Interviewer: A loop glutamine, approached by both antibody chains, is the landmark of this site on BamE, a beta-barrel assembly machine subunit from an unclassified Janthinobacterium.

The target is: MQIKLVPTLIIATLLAGCSGAPSESEVRDALSREMTLQTPSFLQVDIPGVVAKIKVLGCSKADTSGYLCDIQGVEGQVSGMRFIKTDKGWSVARK

The starting Fv is: VH: QVQLVQSGGGVVQPRRSLRLSCAASGFTFSLLAMHWVRQAPGKGLEWVAVINYSGKDEYYADSVKGRFTVSRDNSKNTLYLQMNSLRAEDTSVYYCARLHLIFGPPGFLEPYLDTWGQGTLVTVSS VL: QPVLTQPPSASGSPGQRVTISCSGSSSNDVSLYVNWYQQLPGTAPKLLIYSNDERPSGVPDRFSGSKSGTSASLAISGLQSEDEAVYYCAAFGDPDNPRVVFGGGTKLTVL

In silico complex, binder last:
């Protein structure tokens, strides 16, 4: 996904910006933080276990801001979720 | 395919005890909290209790606190409600329900009770 | 303790639209999101609407939900005789206790 160009002797780069999308681990971290911030009822589920079972099927740049990622949940349901980069890392965008 | 199958109801005298069971299948039981909800004849739904995914934390409605104990055995995918010191006002259909999370549009991280058992009637009468 | 208030009854004729309200007692006590359950006679409650306005798979699009402030509404368009049921709103609104608060239920009669 991300392409890093390392110039031979000069060169290169680059690595930055091959994709602006969050990685799967960054998505998992964002989901874990959002679930931890939820009401006490979220704390009644195994957040690490849930997050470990999700799959990130792909991300694309969102029309508004950030990236829209297709997330496959624990029981196979696929949903789009938007992620934005903040000072604290990637976060789930609340619409 | 997600199923909650209940058992253990019946007619009992006041101050006696009864244990309800709720057998789960078709999902990873140990990831999710489980709830008990009851409904007295002709009345609305009343939340009774919740137990967290591991079975270590339990919360109860004031009406049953000290008398009812929720528990779970994750190795058997089974939820229990031990009902002690039963009173006539405990007469109800008792439902188990699972707490589930679905990722999606705004609000998709909010928990909700998505699957309910068939209900078990408990009648407390002399 | 938060309270969710519903009218005890509602009615409509086949093909009409009916709405059922659900009002919270305090904005701090009602979660951001309201769920709706349908209970057909003699059956367990069934999830009808979650997260204010989302339908689970298999629920017809003539059922819709909305929320404004501490008030939520369930709308049923194209009313059919099989819609005769009791409808409950519910919320997880207590930040210190992971419990569900149910409204008192609204009995819908199809005339």
């Amino acid at each position: 996904m991300q392409i890093k160009l390392v110039p031979t002797l000069i060169i290169a780069t680059l690595l930055a910006g091959c994709s602006g999308a969050p990685s799967e681990s960054e998505v998992r971290d964002a989901l874990s933080r959002e679930m931890t911030l939820q009401t006490p009822s979220f704390l009644q589920v195994d957040i690490p276990g849930v997050v470990a079972k999700i799959k990130v099927l792909g991300c694309s740049k969102a029309d508004t801001s950030g990236y829209l990622c297709d997330i496959q949940g624990v029981e196979g349901q696929v949903s789009g979720m938007r992620f934005i980069k903040t000072d604290k890392g990637w976060s789930v965008a609340r619409k | 395919q997600v199923q909650l199958v209940q058992s253990g109801g019946g007619v009992v005298q006041p101050r006696r005890s009864l244990r309800l069971s709720c057998a789960a299948s078709g999902f990873t039981f140990s990831l999710l909290a489980m709830h008990w909800v009851r409904q007295a004849p002709g009345k609305g739904l009343e939340w009774v209790a919740v137990i967290n995914y591991s079975g270590k934390d339990e919360y109860y409605a004031d009406s049953v606190k000290g008398r009812f104990t929720v528990s779970r055995d994750n190795s058997k995918n089974t939820l229990y409600l031990q009902m002690n010191s039963l009173r006539a006002e405990d007469t109800s259909v008792y439902y188990c329900a699972r707490l589930h999370l679905i990722f999606g549009p705004p609000g998709f991280l909010e928990p909700y009770l998505d699957t309910w058992g068939q209900g078990t009637l408990v009648t407390v009468s002399s | 303790q938060p309270v969710l208030t519903q009218p005890p009854s509602a009615s409509g004729s086949p093909g009409q639209r009916v709405t059922i309200s659900c009002s919270g007692s305090s904005s701090n006590d009602v979660s951001l999101y309201v769920n709706w359950y349908q209970q057909l006679p003699g059956t367990a409650p069934k999830l009808l609407i979650y997260s204010n306005d989302e339908r689970p798979s298999g629920v017809p699009d003539r059922f819709s939900g909305s929320k404004s402030g501490t008030s939520a509404s369930l709308a049923i368009s194209g009313l059919q005789s099989e819609d005769e049921a009791v409808y409950y709103c519910a919320a997880f609104g207590d930040p210190d206790n992971p419990r569900v608060v149910f409204g008192g239920g609204t009995k819908l009669t199809v005339l």

How should we read the comparisons?

Designer: Every structure and binding outcome here is predicted, and none is measured. Each variant is compared with the baseline, the best design so far. Binder residues are marked VH or VL and numbered sequentially along each chain; all others belong to the target.

Interviewer: What comes of VH Leu31 to Asn, VH Leu101 to Gln and VH Phe108 to Trp?

Designer: VH Leu31 lies against Asp46, Gly49, Val50 and Lys53, VH Leu101 grazes Met35 and Val45, and VH Phe108 meets Met81. The modelled interface deteriorates sharply. No reliable pose emerges; making both leucines polar may weaken hydrophobic contact, but no replacement is isolated.

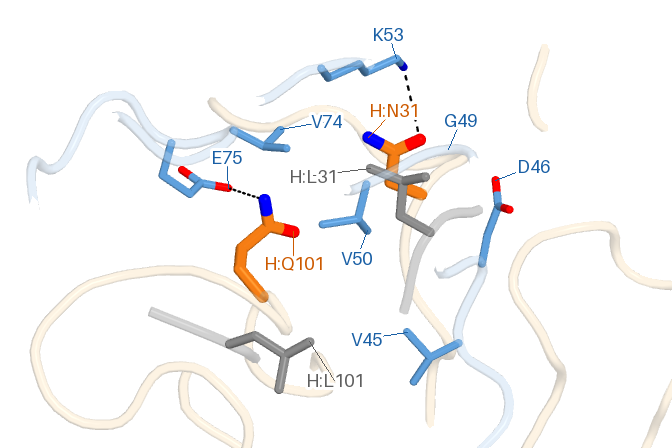
VH Leu31 to Asn and VH Leu101 to Gln, with old side chains gray, new ones orange, and target residues including Val45, Asp46 and Val50 blue. These views use one predicted model apiece and draw its polar contacts as dashes; only those that persist from model to model count as bonds in the text.

Interviewer: And VL Pro98 to Val?

Designer: The proline rests against Gln44. Predicted binding is essentially unchanged. Valine keeps that contact, so either small nonpolar side chain seems adequate.

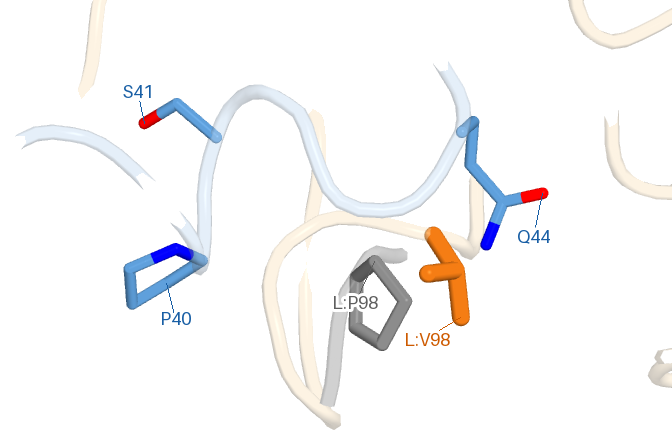
VL Pro98 to Val, with target Pro40, Ser41 and Gln44.

Interviewer: What about VH Leu31 to His with VH Pro111 to Phe?

Designer: The leucine has a backbone hydrogen bond to Asp46, and the proline touches Phe42. This variant is less likely to bind, by the model. Histidine preserves the leucine's contacts, while phenylalanine meets Leu43 instead of Phe42. Either added polarity or added bulk could be responsible.

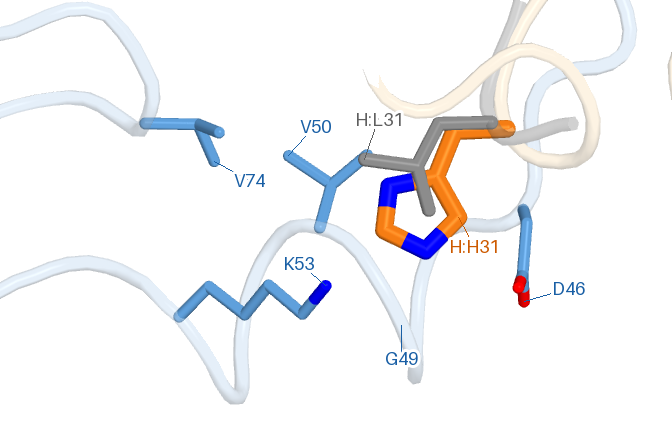
VH Leu31 to His, with target Asp46, Gly49, Val50 and Lys53.

Interviewer: How do VH Leu31 to Val, VH Asn52 to Tyr and VH Phe103 to Leu fare?

Designer: VH Leu31 sits by Val50, VH Asn52 touches Gln44, and VH Phe103 nestles among Met35, Val50, Ile54 and Gly73. The modelled interface deteriorates greatly. Without a dependable pose, poorer filling of that hydrophobic pocket is only a guess.

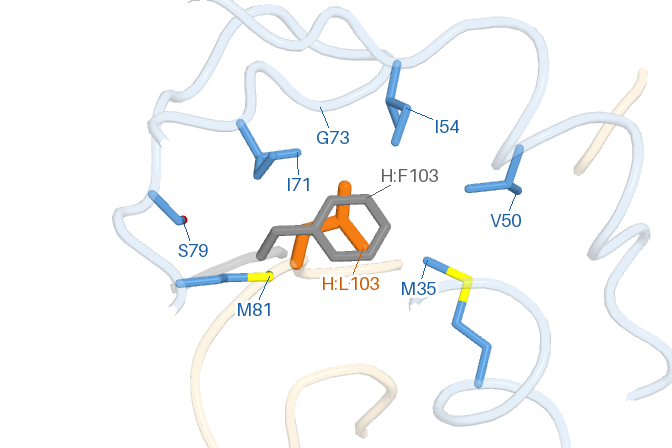
VH Phe103 to Leu, with target Met35, Val50 and Ile54.

Interviewer: What does VH Ile102 to Lys do?

Designer: The isoleucine only brushes Gln77. By the model, binding is about as likely as before. Lysine finds no lasting partner, and its charge probably stays in solvent.

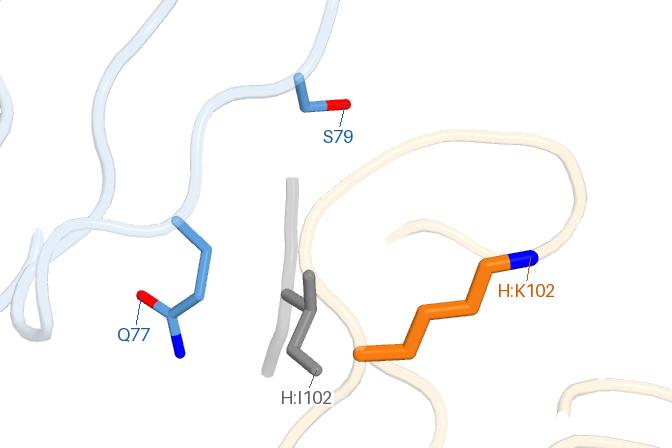
VH Ile102 to Lys, with target Gln77 and Ser79.

Interviewer: And VH Ile51 to Phe with VH Phe103 to Val?

Designer: VH Ile51 has no stable target contact, while VH Phe103 occupies the pocket. The model makes this pair far less likely to bind. It yields no trustworthy pose, so contacts cannot explain the result.

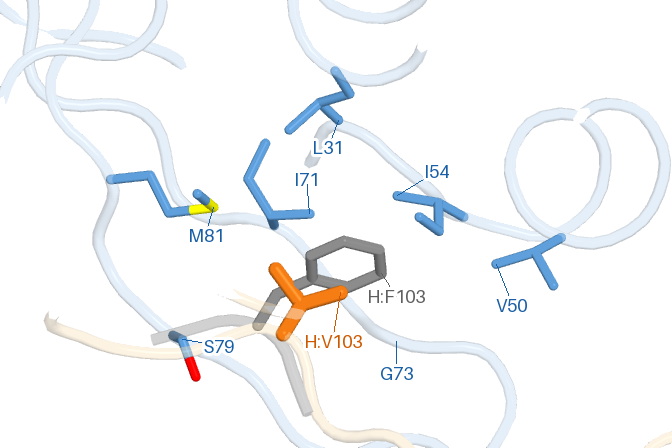
VH Phe103 to Val, with target Val50, Ile54 and Ile71.

Interviewer: What follows from VH Asn52 to Thr and VH Phe103 to Thr?

Designer: The old residues meet Gln44 and the pocket, respectively. The modelled interface deteriorates. In a shifted pose, VH Thr103 keeps Gly73 and a backbone bond to Ser79 but loses Met35, Val50 and Ile54, and VH Tyr53 loses its backbone bond to Gln44. A small polar group probably suits this greasy pocket poorly.

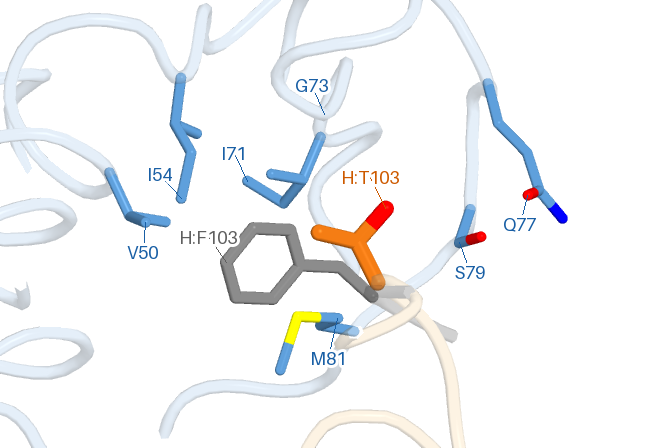
VH Phe103 to Thr, with target Val50, Gly73 and Ser79.

Interviewer: How about VH Leu101 to Ala, VH Phe103 to Val and VL Phe92 to Gly?

Designer: The first skims Met35 and Val45, the second fills the pocket, and the third has no consistent contact. The modelled interface holds about level, so the starting design remains the baseline. The pose moves, with VH Ala101 against Glu75 and VH Val103 reaching Met35, Val50 and Ile54. A smaller hydrophobic residue can apparently serve here in some combinations.

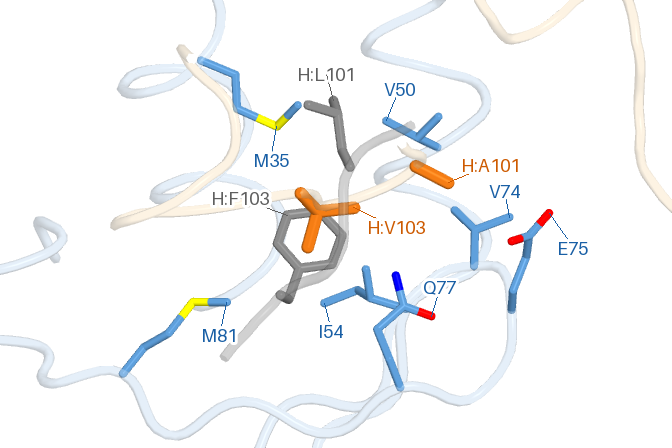
VH Phe103 to Val and VH Leu101 to Ala, the old binder overlaid on the new pose, with target Met35, Val50, Ile54 and Glu75.

Interviewer: What happens with VH Ala33 to Pro, VH Pro106 to Gly and VH Phe108 to Asp?

Designer: VH Ala33 bonds backbone to backbone with Gln44, VH Pro106 grazes Lys95, and VH Phe108 leans on Met81. The modelled interface improves, and this becomes the baseline. VH Pro33 gives up the hydrogen bond but touches Gln44 and Val45, while VH Asp108 forms a salt bridge with Arg94. Glycine may give that loop useful freedom, though the credit cannot be divided.

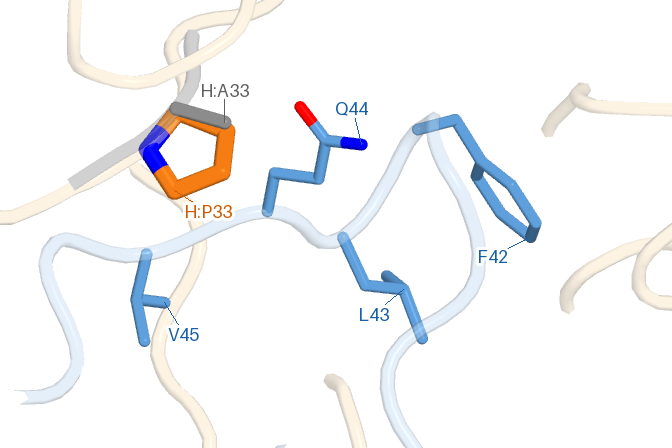
VH Ala33 to Pro, with target Leu43, Gln44 and Val45.

Interviewer: And VH Leu31 to Tyr with VH Leu101 to Phe?

Designer: VH Leu31 covers Asp46, Gly49, Val50 and Lys53, whereas VH Leu101 hardly reaches Met35 and Val45. Binding becomes more likely, by the model, and both replacements are carried forward. Tyrosine loses Lys53 but hydrogen-bonds to the Gly49 backbone, and phenylalanine settles against Val45 and Val50. The rings plausibly fill space the leucines leave open.

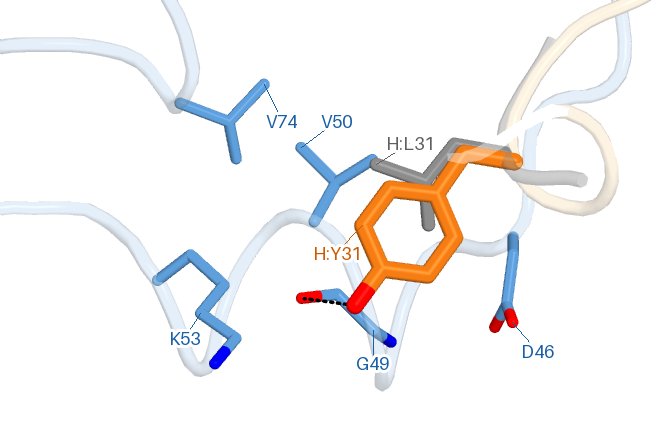
VH Leu31 to Tyr, with target Asp46, Gly49 and Val50.

Interviewer: What about VH Tyr53 to Phe with VH Phe101 to Leu?

Designer: The tyrosine runs along Gln44, Val45 and Asp46, and the phenylalanine spans Val45 and Val50. Here the modelled interface deteriorates. The pose shifts; VH Phe53 retains the tyrosine's contacts, but VH Leu101 misses Val50. That suggests the lost ring matters, without excluding a role for the hydroxyl.

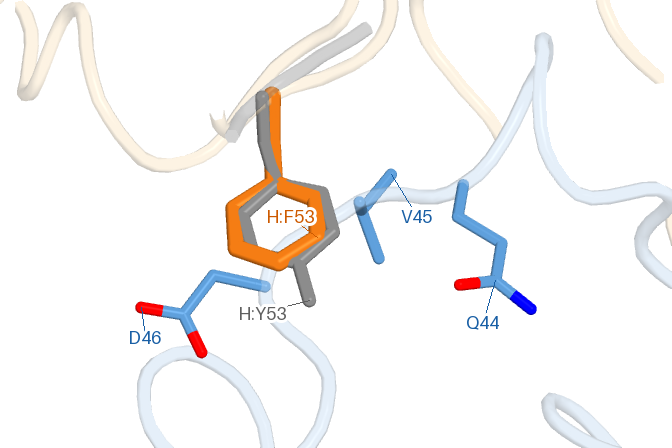
VH Tyr53 to Phe, with target Gln44, Val45 and Asp46.

Interviewer: How do VH Phe103 to Tyr and VH Gly104 to Pro fare?

Designer: The phenylalanine now sits among target Leu31, Met35, Ile54, Ile71 and Met81, and the glycine brushes Met81. This variant is much less likely to bind, by the model. The pose changes, and tyrosine leaves most of the pocket, hydrogen-bonding to Thr39. Burying a hydroxyl may be costly, or proline may distort the loop.

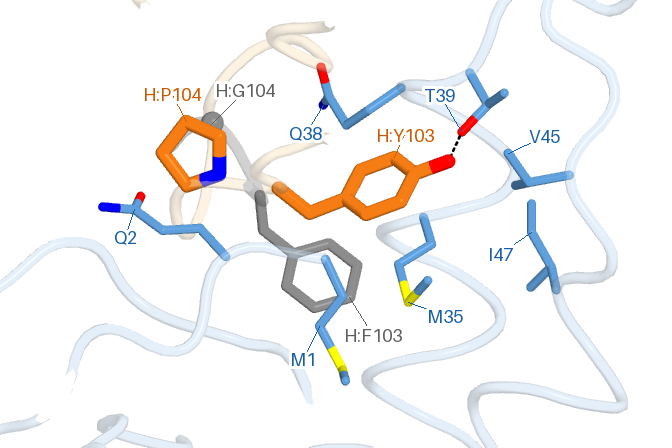
VH Phe103 to Tyr and VH Gly104 to Pro, the old binder overlaid on the new pose, with target Met35, Gln38 and Thr39.

Interviewer: And VL Val34 to Ile?

Designer: The valine has no persistent target contact. The modelled interface stays much the same. Isoleucine makes none either, which probably explains the indifference.

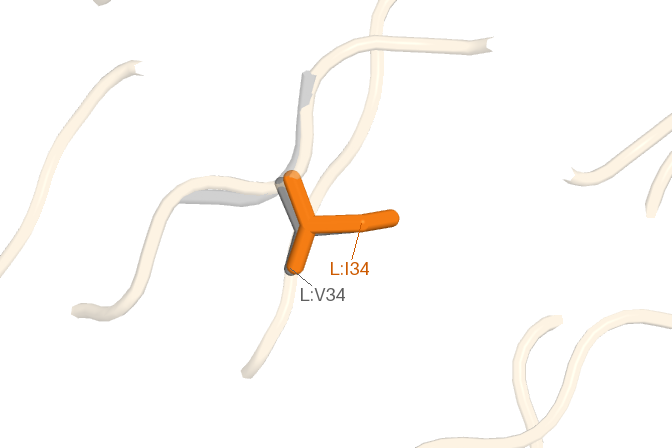
VL Val34 to Ile, with no target residue near enough to draw.

Interviewer: What comes of VH Val50 to Pro, VH Gly107 to Leu and VL Asp94 to Glu?

Designer: The valine and aspartate lightly touch Phe42, while the glycine skims a patch including Glu34, Gln38 and Val92. The modelled interface deteriorates severely. Leucine lodges against Glu34 and Val92, but VH Phe101 loses target Val50 and VH Pro33 loses Leu43. Proline may disturb its strand, or the loop may need glycine's flexibility.

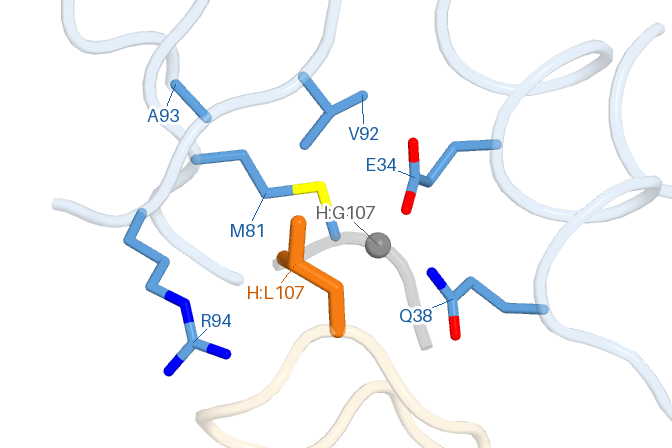
VH Gly107 to Leu, with target Glu34, Gln38 and Val92.

Interviewer: What does VH His100 to Phe do?

Designer: The histidine lies against Glu75 and hydrogen-bonds to it. By the model, the variant is more likely to bind, and it becomes the baseline. Phenylalanine contacts Val74, Glu75 and Gln77, and neighbouring VH Phe101 gains a backbone hydrogen bond to Gln77. This lone replacement earns the credit, probably because broader packing outweighs the lost bond.

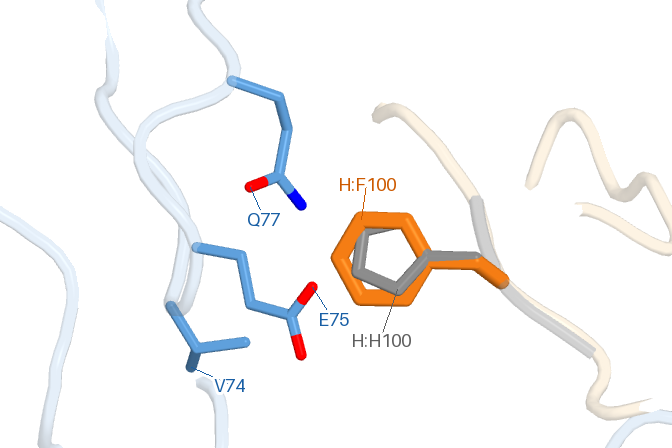
VH His100 to Phe, with target Val74, Glu75 and Gln77.

Interviewer: And VH Leu109 to Trp?

Designer: The leucine rests on Thr39 and Val45. The model finds binding less likely. Tryptophan adds Leu43, but VH Phe101 and VH Ile102 lose their hold on Gln77. Its bulk may push the loop out of position.

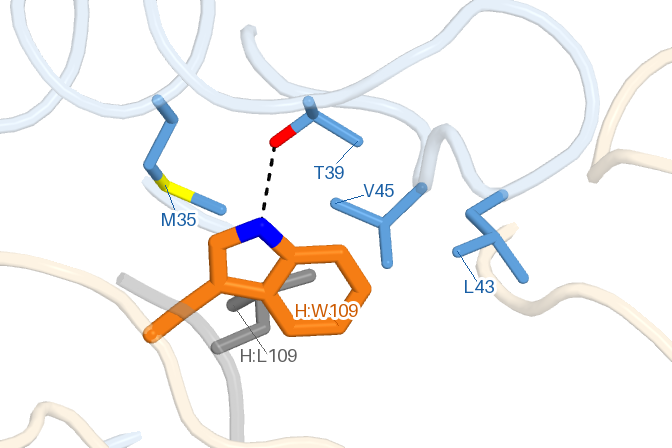
VH Leu109 to Trp, with target Thr39, Leu43 and Val45.

Interviewer: Which design is best overall?

Designer: The one carrying VH Tyr31, VH Pro33, VH Phe100, VH Phe101, VH Gly106 and VH Asp108. Its interface is confidently predicted, and by the model it is far more likely to bind than the starting design.

Its sequence is: VH: QVQLVQSGGGVVQPRRSLRLSCAASGFTFSYLPMHWVRQAPGKGLEWVAVINYSGKDEYYADSVKGRFTVSRDNSKNTLYLQMNSLRAEDTSVYYCARLFFIFGPGGDLEPYLDTWGQGTLVTVSS VL: QPVLTQPPSASGSPGQRVTISCSGSSSNDVSLYVNWYQQLPGTAPKLLIYSNDERPSGVPDRFSGSKSGTSASLAISGLQSEDEAVYYCAAFGDPDNPRVVFGGGTKLTVL

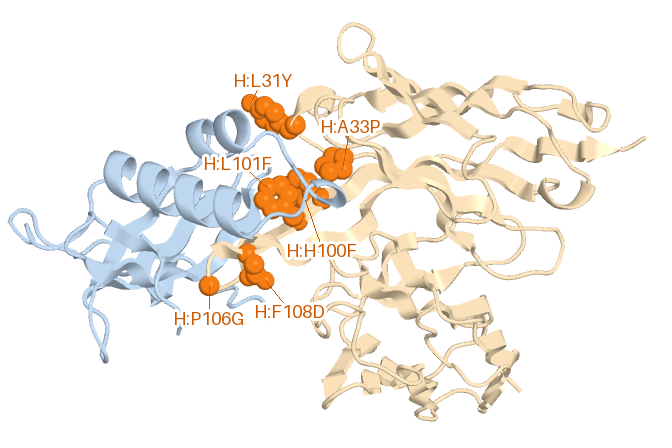
The whole final complex, target pale blue and binder pale orange, with side chains that differ from the start as orange spheres.

Interviewer: So what does this target want from a binder?

Designer: The predictions favor hydrophobic packing anchored by backbone hydrogen bonds, mostly from VH. VH Phe103 fills the pocket around Met35, Ile54 and Met81, VH Phe101 covers Val45 and Val50, and VH Phe100 lies over Val74 and Gln77, beside the salt bridge from VH Arg98 to Glu75. VH Tyr31, VH Pro33 and VH Tyr53 hold the loop around Gln44. Only VH Phe100 shows its benefit alone; the other gains come in groups, and the VH Asp108 salt bridge is not among the final contacts.

The predictions argue against tryptophan at VH 109 and, less directly, against polar side chains at VH 103 or proline at VH 50 and VH 104. Added bulk appears to help where it fills open surface, and to hurt where it costs neighbouring residues their contacts.